# Changes to a minibinder against the DH domain of Rho guanine nucleotide exchange factor 5

The target was the DH domain of human Rho guanine nucleotide exchange factor 5.

Target sequence: KLQEVKFELIVSEASYLRSLNIAVDHFQLSTSLRATLSNQEHQWLFSRLQDVRDVSATFLSDLEENFENNIFSFQVCDVVLNHAPDFRRVYLPYVTNQTYQERTFQSLMNSNSNFREVLEKLESDPVCQRLSLKSFLILPFQRITRLKLLLQNILKRTQPGSSEEAEATKAHHALEQLIRDCNNN

Starting binder: MSPEAEKLLEKVKEEYPNADGLYYIMMFRKNGSSVLVVEVRDGDDDTVFLFYFDKDGKYTGERIFREQ

This is the structural model for those sequences.
């Protein structure tokens, strides 16, 4: 059902934002973890993560507003389109940087015992729900991929010729192009 | 989820024991307030509860939406 897919988009964005807040507040902003890293290593590991979190928070806020204003008939594709420039601005650099992020993480795991010890302690916190820092850091690319699929599901349930179909088409295309650009880097 | 939010969710579950579906999420707002959204599907009836909490987690009210 069309409205159920729109509701799933909101719910999954809320879940995703909660995970981003953990990645930022529990790991990136950890003074103990930061103490094990050079400024450069910390930058490479967490580059643009706060920007992605902030864009997700604003996006979710707008989704929630539409939902509350029209519980049974709310739209989501206009919100996606309004935020598409911000998605590109933060997700493209983040995903482009993931190669450096991965290399930095692997280097730290191989050669920095203090980092491994502090990281293991942080990951043991119940807030992480047994997920690793590495698991949190891959979420942004997974999220835009899932968002594209949710938009595709919305599109196929819209009435042909409707304004909603047009908006869903544009939103799906914007995410598809973003993902394509992320893959070509 | 707060104890107050959990109690409200349990009351909805008790009120609709035969529902076809029940969905809920906690939405957190920029000003620190939050909303527990509960959707109950019972046959052709669809009911959505919005339970509001202030920045301190205190329950402040509700809105109920129904569609047949």
């Amino acid at each position: 059902k069309l409205q159920e897919v729109k509701f799933e988009l909101i719910v999954s964005e809320a879940s995703y934002l909660r995970s981003l807040n953990i990645a930022v507040d529990h790991f990136q902003l950890s003074t103990s973890l930061r103490a094990t890293l050079s400024n450069q290593e910390h930058q490479w590991l967490f580059s643009r993560l706060q920007d992605v979190r902030d864009v997700s928070a604003t996006f979710l806020s707008d989704l929630e507003e539409n939902f509350e204003n029209n519980i049974f008939s709310f739209q989501v594709c206009d919100v996606v389109l309004n935020h598409a420039p911000d998605f590109r601005r933060v997700y493209l650099p983040y995903v482009t940087n993931q190669t450096y992020q991965e290399r930095t993480f692997q280097s730290l795991m191989n050669s920095n015992s203090n980092f491994r010890e502090v990281l293991e302690k942080l990951e043991s916190d119940p807030v992480c729900q047994r997920l690793s820092l590495k698991s949190f850091l891959i979420l942004p690319f997974q999220r835009i991929t899932r968002l594209k699929l949710l938009l595709q599901n919305i599109l196929k349930r819209t009435q042909p010729g409707s304004s909603e179909e047009a908006e869903a088409t544009k939103a799906h295309h914007a995410l598809e192009q973003l993902i394509r650009d992320c893959n070509n880097n | 989820m707060s104890p107050e939010a959990e109690k409200l969710l349990e009351k909805v579950k008790e009120e609709y024991p035969n529902a076809d579906g029940l969905y809920y999420i906690m939405m957190f707002r920029k000003n620190g307030s939050s909303v527990l959204v509960v959707e109950v599907r019972d046959g052709d009836d669809d009911t959505v509860f919005l339970f509001y909490f202030d920045k301190d987690g205190k329950y402040t009210g509700e809105r109920i939406f129904r569609e047949q």

All structures and effects described here are computed predictions, and real binding may differ.

Mutant 1. The binder changes Met27→Val, Val35→His and Arg41→Lys probably lowered computed binding. Neither this mutant nor the starting binder could be placed reliably on the target, so no contacts explained the result. The starting binder remained the parent sequence.

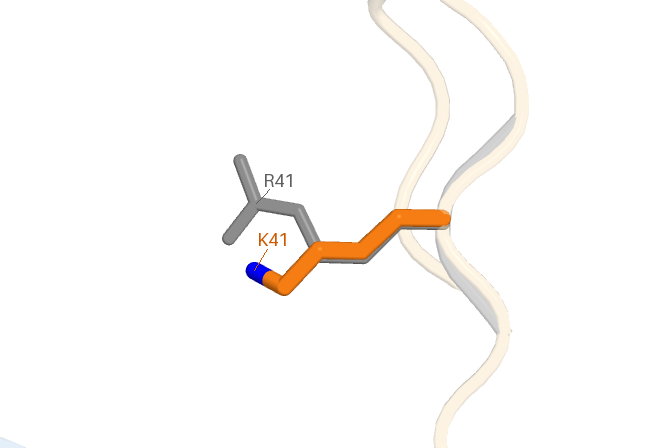
Arg41→Lys, with the old binder overlaid on the new pose, the old side chain gray and the new orange; target residues, blue elsewhere, are too distant to appear. Throughout, dashed lines are the polar contacts of just the one model drawn; the text follows the consensus of the predictions, so the two can differ.

Mutant 2. Phe28→Lys, Leu50→Trp and Glu67→Ser, on three different binder strands, probably weakened predicted binding and were dropped. There was still no dependable complex to interpret.

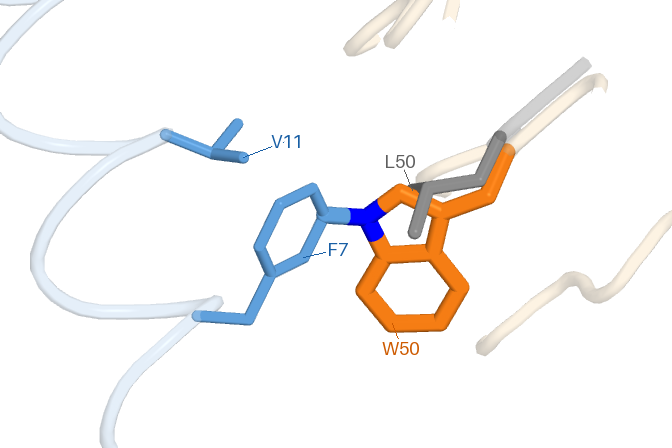
Leu50→Trp near target Phe7 and Val11, with the old binder overlaid on the new pose.

Mutant 3. With Glu39→Arg, computed binding went up sharply, giving a new parent sequence. The binder now docked convincingly, with Arg39 on its second strand lying against target Gln3 and Phe7. Arginine's long side chain can cover an aromatic ring, and its positive charge plausibly suited the nearby target Glu4 better than glutamate had.

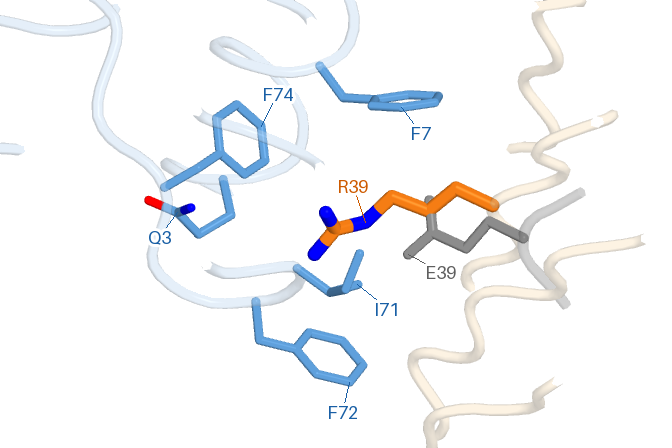
Glu39→Arg with target Gln3, Phe7, Ile71 and Phe72.

Mutant 4. Tyr24→Trp and Asp46→Trp were predicted to weaken binding and were not kept. Binder position 24 lost its faint contact with target Phe7 and Val11, while position 46 switched from target Phe72 to Glu4. Binder Tyr23 and Ile25 also lost packing, suggesting that the bulky rings disturbed how the first strand sat.

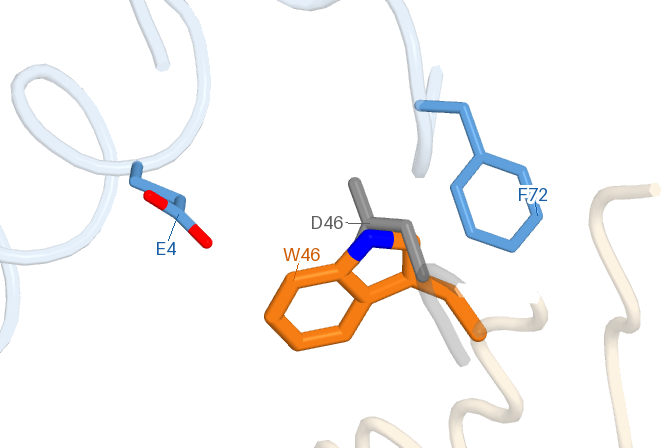
Asp46→Trp with target Glu4 and Phe72.

Mutant 5. Ile25→Val, Met26→Leu and Arg66→Thr left computed binding about level, and the parent sequence stayed. Binder Ile25 had reached target Phe7, Val11 and Ala14, whereas the shorter valine reached only Val11. A new salt bridge from binder Arg29 to target Glu64 may have offset this and other lost packing.

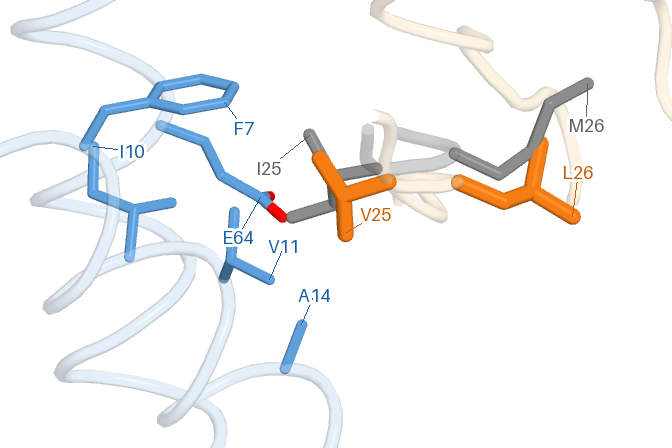
Ile25→Val and Met26→Leu with target Phe7, Ile10, Val11 and Ala14.

Mutant 6. After Met27→Lys and Phe65→Met, computed binding went down steeply, and both were discarded. Binder Met27 had rested against target Glu64, Phe67 and Glu68, and binder Phe65 against target Ile71 and Phe72. Reliable docking vanished, perhaps because a charge arrived beside target Phe67 or because position 65 lost its ring.

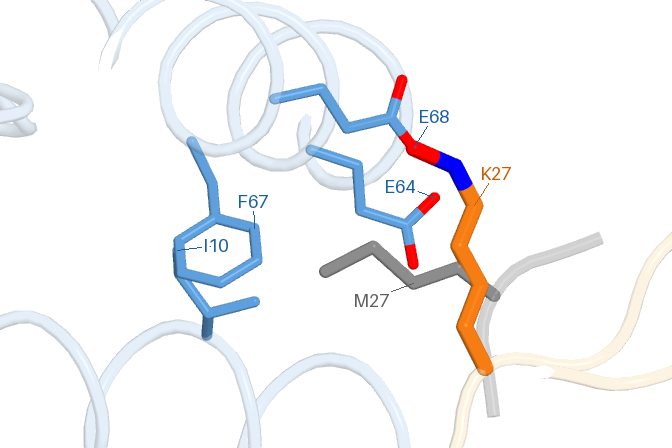
Met27→Lys with target Ile10, Glu64, Phe67 and Glu68.

Mutant 7. Ile25→Val, Val37→Asn and Asp46→Tyr were predicted to weaken binding greatly and were rejected. No convincing complex remained. Since Val25 had been tolerated in mutant 5, suspicion fell on the polar asparagine, replacing a valine that touched target Phe7 and Phe67, or on the large tyrosine where aspartate had met target Phe72.

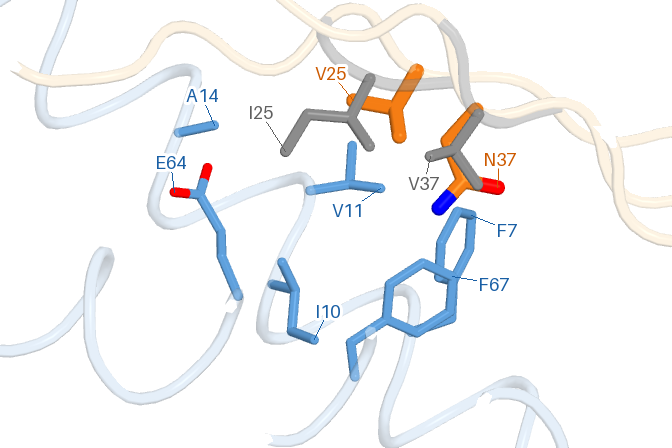
Ile25→Val and Val37→Asn with target Phe7, Val11 and Phe67.

Mutant 8. Tyr23→Ile and Phe65→Tyr raised computed binding slightly and entered the parent sequence. Binder position 23 gave up a hydrogen bond to target Glu4 but kept Phe7 and gained Val11, reasonable partners for a nonpolar side chain. Binder Tyr65 preserved the ring against target Ile71 and Phe72. Either change could have supplied the gain.

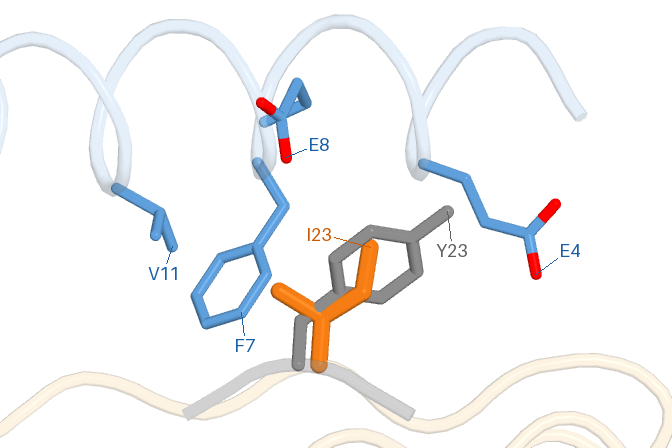
Tyr23→Ile with target Glu4, Phe7, Glu8 and Val11.

Mutant 9. With Arg41→Tyr, Val48→Ile and Tyr65→Met, computed binding fell far, and none was retained. Binder Arg41 had formed a salt bridge with target Glu4, while binder Val48 and Tyr65 had covered target Ile71 and Phe72. Disturbing both regions at once may explain why the mutant had no clear placement.

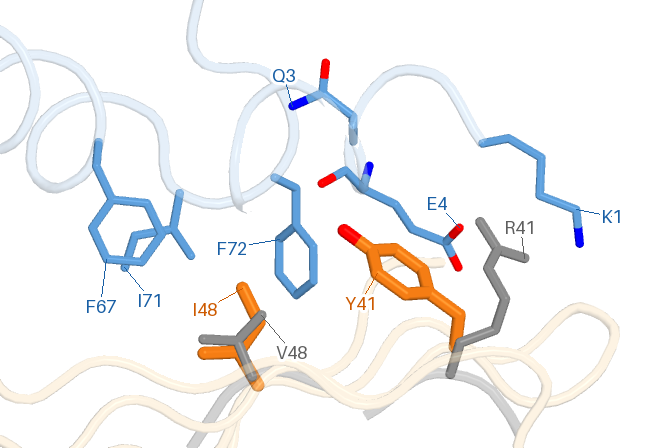
Val48→Ile and Arg41→Tyr with target Lys1, Glu4, Ile71 and Phe72.

Mutant 10. Leu22→Arg and Phe28→Met were predicted to weaken binding, so the parent sequence stood. Neither position touched the target consistently, before or after. The effect seemed indirect: binder Ile23, Ile25 and Met27 lost packing against target Val11, Ile10 and Phe67, respectively.

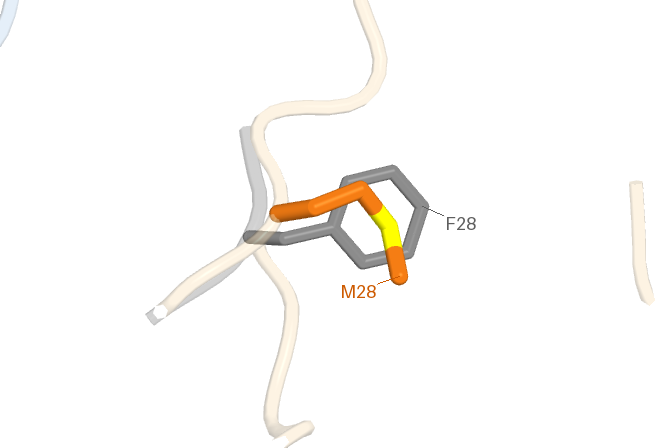
Phe28→Met, with no target residue near enough to draw.

Mutant 11. Tyr24→Gln, Asp46→Val and Glu67→Gln were predicted to strengthen binding greatly, and all were carried forward. Binder positions 46 and 67, on the third and fourth strands, lay against target Phe72 before and after, and position 24 still only grazed target Val11. The contacts thus explained little, though removing two negative charges beside a hydrophobic ring, on a site rich in glutamate, plausibly helped.

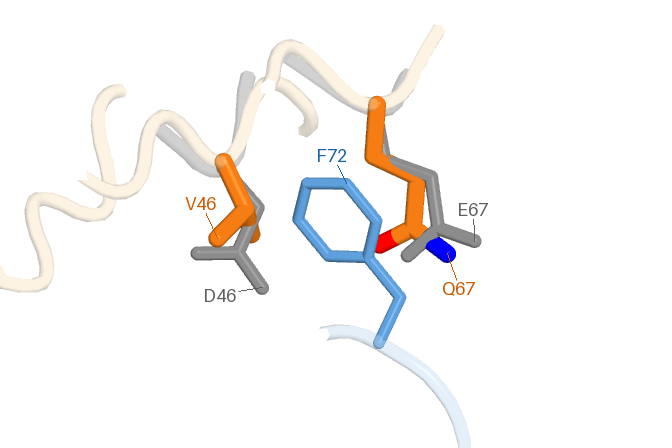
Asp46→Val and Glu67→Gln with target Phe72.

Mutant 12. Ile23→Arg and Val46→Met made little difference to computed binding and were not adopted. Binder Arg23 retained contact with target Phe7 and formed a salt bridge with Glu8, while binder Met46 stayed on target Phe72. However, the bridge from binder Arg29 to target Glu68 disappeared, so gains and losses may have cancelled.

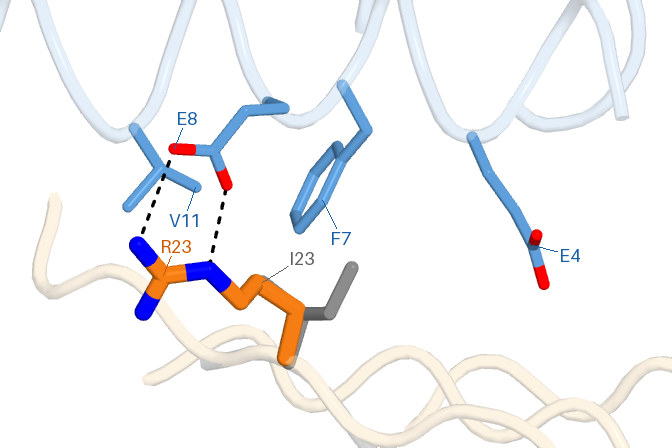
Ile23→Arg with target Glu4, Phe7, Glu8 and Val11.

Mutant 13. Gly21→Tyr and Ile23→Asp sent computed binding far down and were dropped. Binder Ile23 had sat against target Glu4, Phe7 and Glu8, where arginine was tolerated but aspartate would likely be repelled. Replacing the flexible loop glycine could also have contributed to the loss of a credible complex.

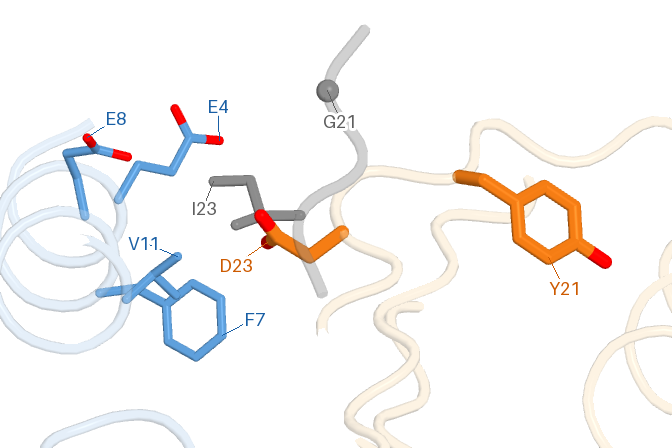
Ile23→Asp and Gly21→Tyr with target Glu4, Phe7, Glu8 and Val11.

Mutant 14. Ile23→Met, Arg39→Asp and Arg66→Ile were predicted to weaken binding severely, leaving the parent sequence in place. Binder Arg39 had covered target Phe7 and paired with target Glu4, whereas the mutant no longer docked reliably. Charge reversal was the likeliest cause, since docking had also been uncertain with glutamate there.

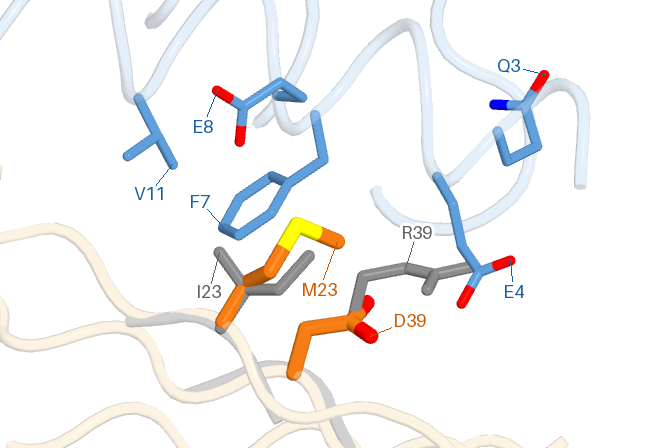
Ile23→Met and Arg39→Asp with target Gln3, Glu4, Phe7 and Glu8.

Mutant 15. With Leu22→Arg and Phe28→Met, computed binding went up, and both joined the parent sequence. The binder shifted on the target. Its Arg22 made no lasting contact, but Met28 settled against target Glu64 and Glu68, where phenylalanine had only brushed Glu64. Binder Gln24 gained a hydrogen bond to the backbone of target Glu4 and packing with Phe7, which binder Ile23 and Ile25 released. The same pair had lowered computed binding in mutant 10, so its effect depended on the changes adopted in between.

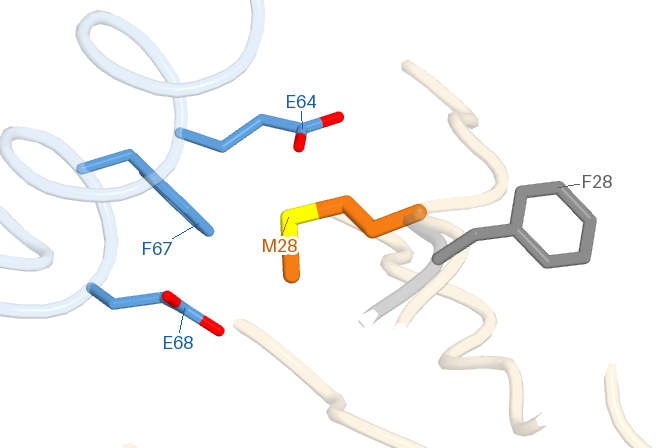
Phe28→Met with target Glu64, Phe67 and Glu68.

Mutant 16. The binder changes Glu4→Asp, Met27→Ile and Tyr65→His left computed binding essentially unchanged and were set aside. Positions 4 and 27 had no stable target partner in either form. Histidine kept tyrosine's contacts with target Ile71 and Phe72, suggesting that a smaller ring sufficed.

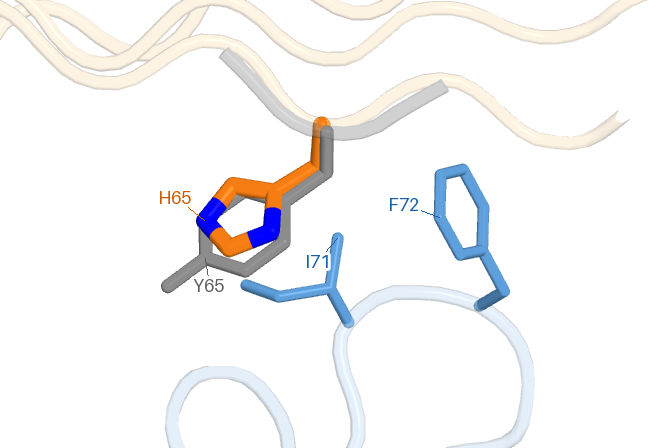
Tyr65→His with target Ile71 and Phe72.

Mutant 17. Ile25→Val, Met26→Leu and Met27→Ile were predicted to strengthen binding slightly and were kept. Since the shift, binder position 26 had faced target Phe7, Ile10, Val11 and Ala14, and leucine held all but Ala14. Binder Val25 and Ile27 only skimmed target Val11 and Glu64, respectively. These contacts did not clearly account for the gain.

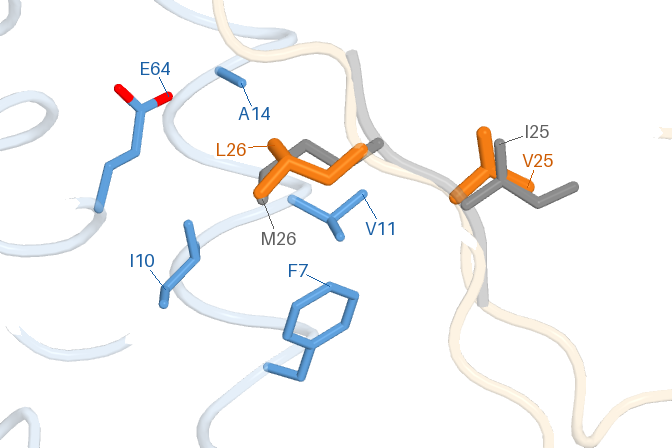
Met26→Leu and Ile25→Val with target Phe7, Ile10, Val11 and Ala14.

Mutant 18. After Gln24→Met, Met28→Asn and Val46→Phe, computed binding went down sharply, and the mutant was discarded. Any of the three could have cost the binder its defined placement. Methionine could not replace glutamine's hydrogen bond to the backbone of target Glu4, asparagine offered less reach toward target Glu64 and Glu68, and phenylalanine may have crowded target Phe72.

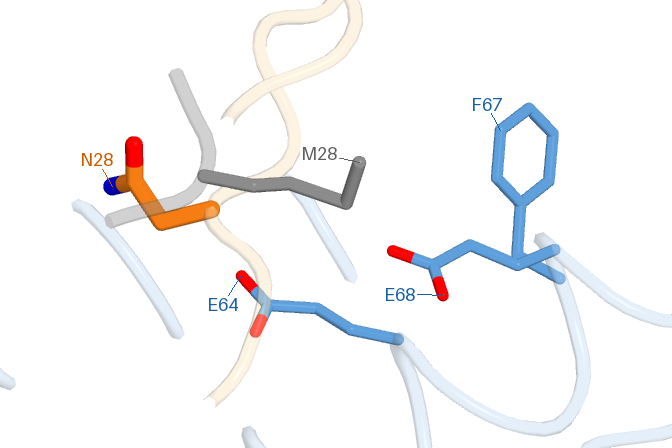
Met28→Asn with target Glu64, Phe67 and Glu68.

Mutant 19. With Val37→Ala and Tyr65→His, computed binding held roughly steady, and the parent sequence was retained. Binder Ala37 lost target Phe7 but kept Phe67, while binder His65 still met target Ile71 and Phe72. Compensation may have come from binder Met28 and Leu50 reaching target Phe67, and from a salt bridge between binder Arg39 and target Glu4.

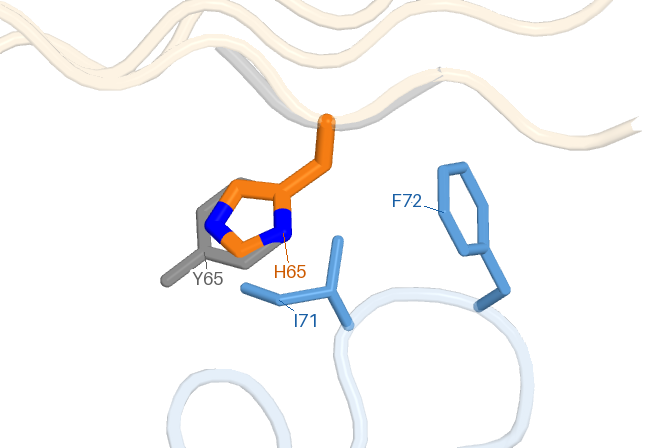
Tyr65→His beside target Ile71 and Phe72.

The best design overall was mutant 17, predicted to bind far better than the starting binder, with a confidently modelled interface.

Final binder: MSPEAEKLLEKVKEEYPNADGRIQVLIMRKNGSSVLVVRVRDGDDVTVFLFYFDKDGKYTGERIYRQQ

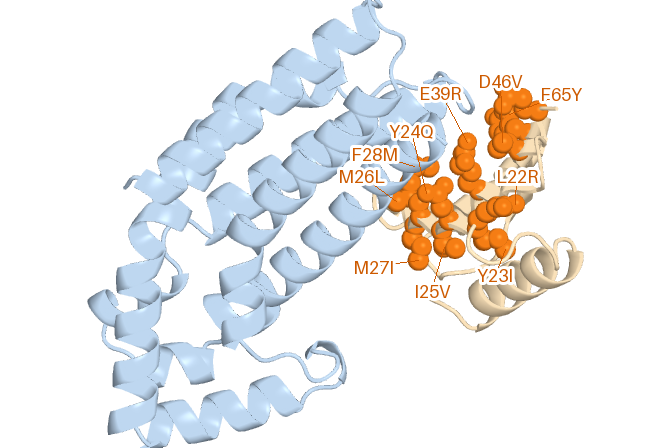
The final complex, with the target pale blue, the binder pale orange and side chains that differ from the start as orange spheres.

The predictions favored a binder whose strands covered the target's hydrophobic residues and placed positive charge near its glutamates. The clearest case was binder Arg39, against target Gln3 and Phe7, the only change tested alone. Binder Arg41 and Lys30 formed salt bridges with target Glu4 and Glu68, respectively, and binder Gln24 hydrogen-bonded to the backbone of target Glu4. Nonpolar binder side chains supplied much of the packing: Leu26 on target Phe7, Ile10 and Val11, Met28 along target Glu64 and Glu68, and a small residue at 37 on target Phe67. Around target Ile71 and Phe72, the favored binder had Val48, an aliphatic residue at 46, neutral Gln67 and a ring at 65.

The predictions disfavored acidic residues at binder positions 23 and 39, asparagine at 28 or 37, aromatic residues at 46 and methionine at 65. Apart from position 39, these cautions came only from combined changes, so each is tentative and could alter when the binder shifts on the target.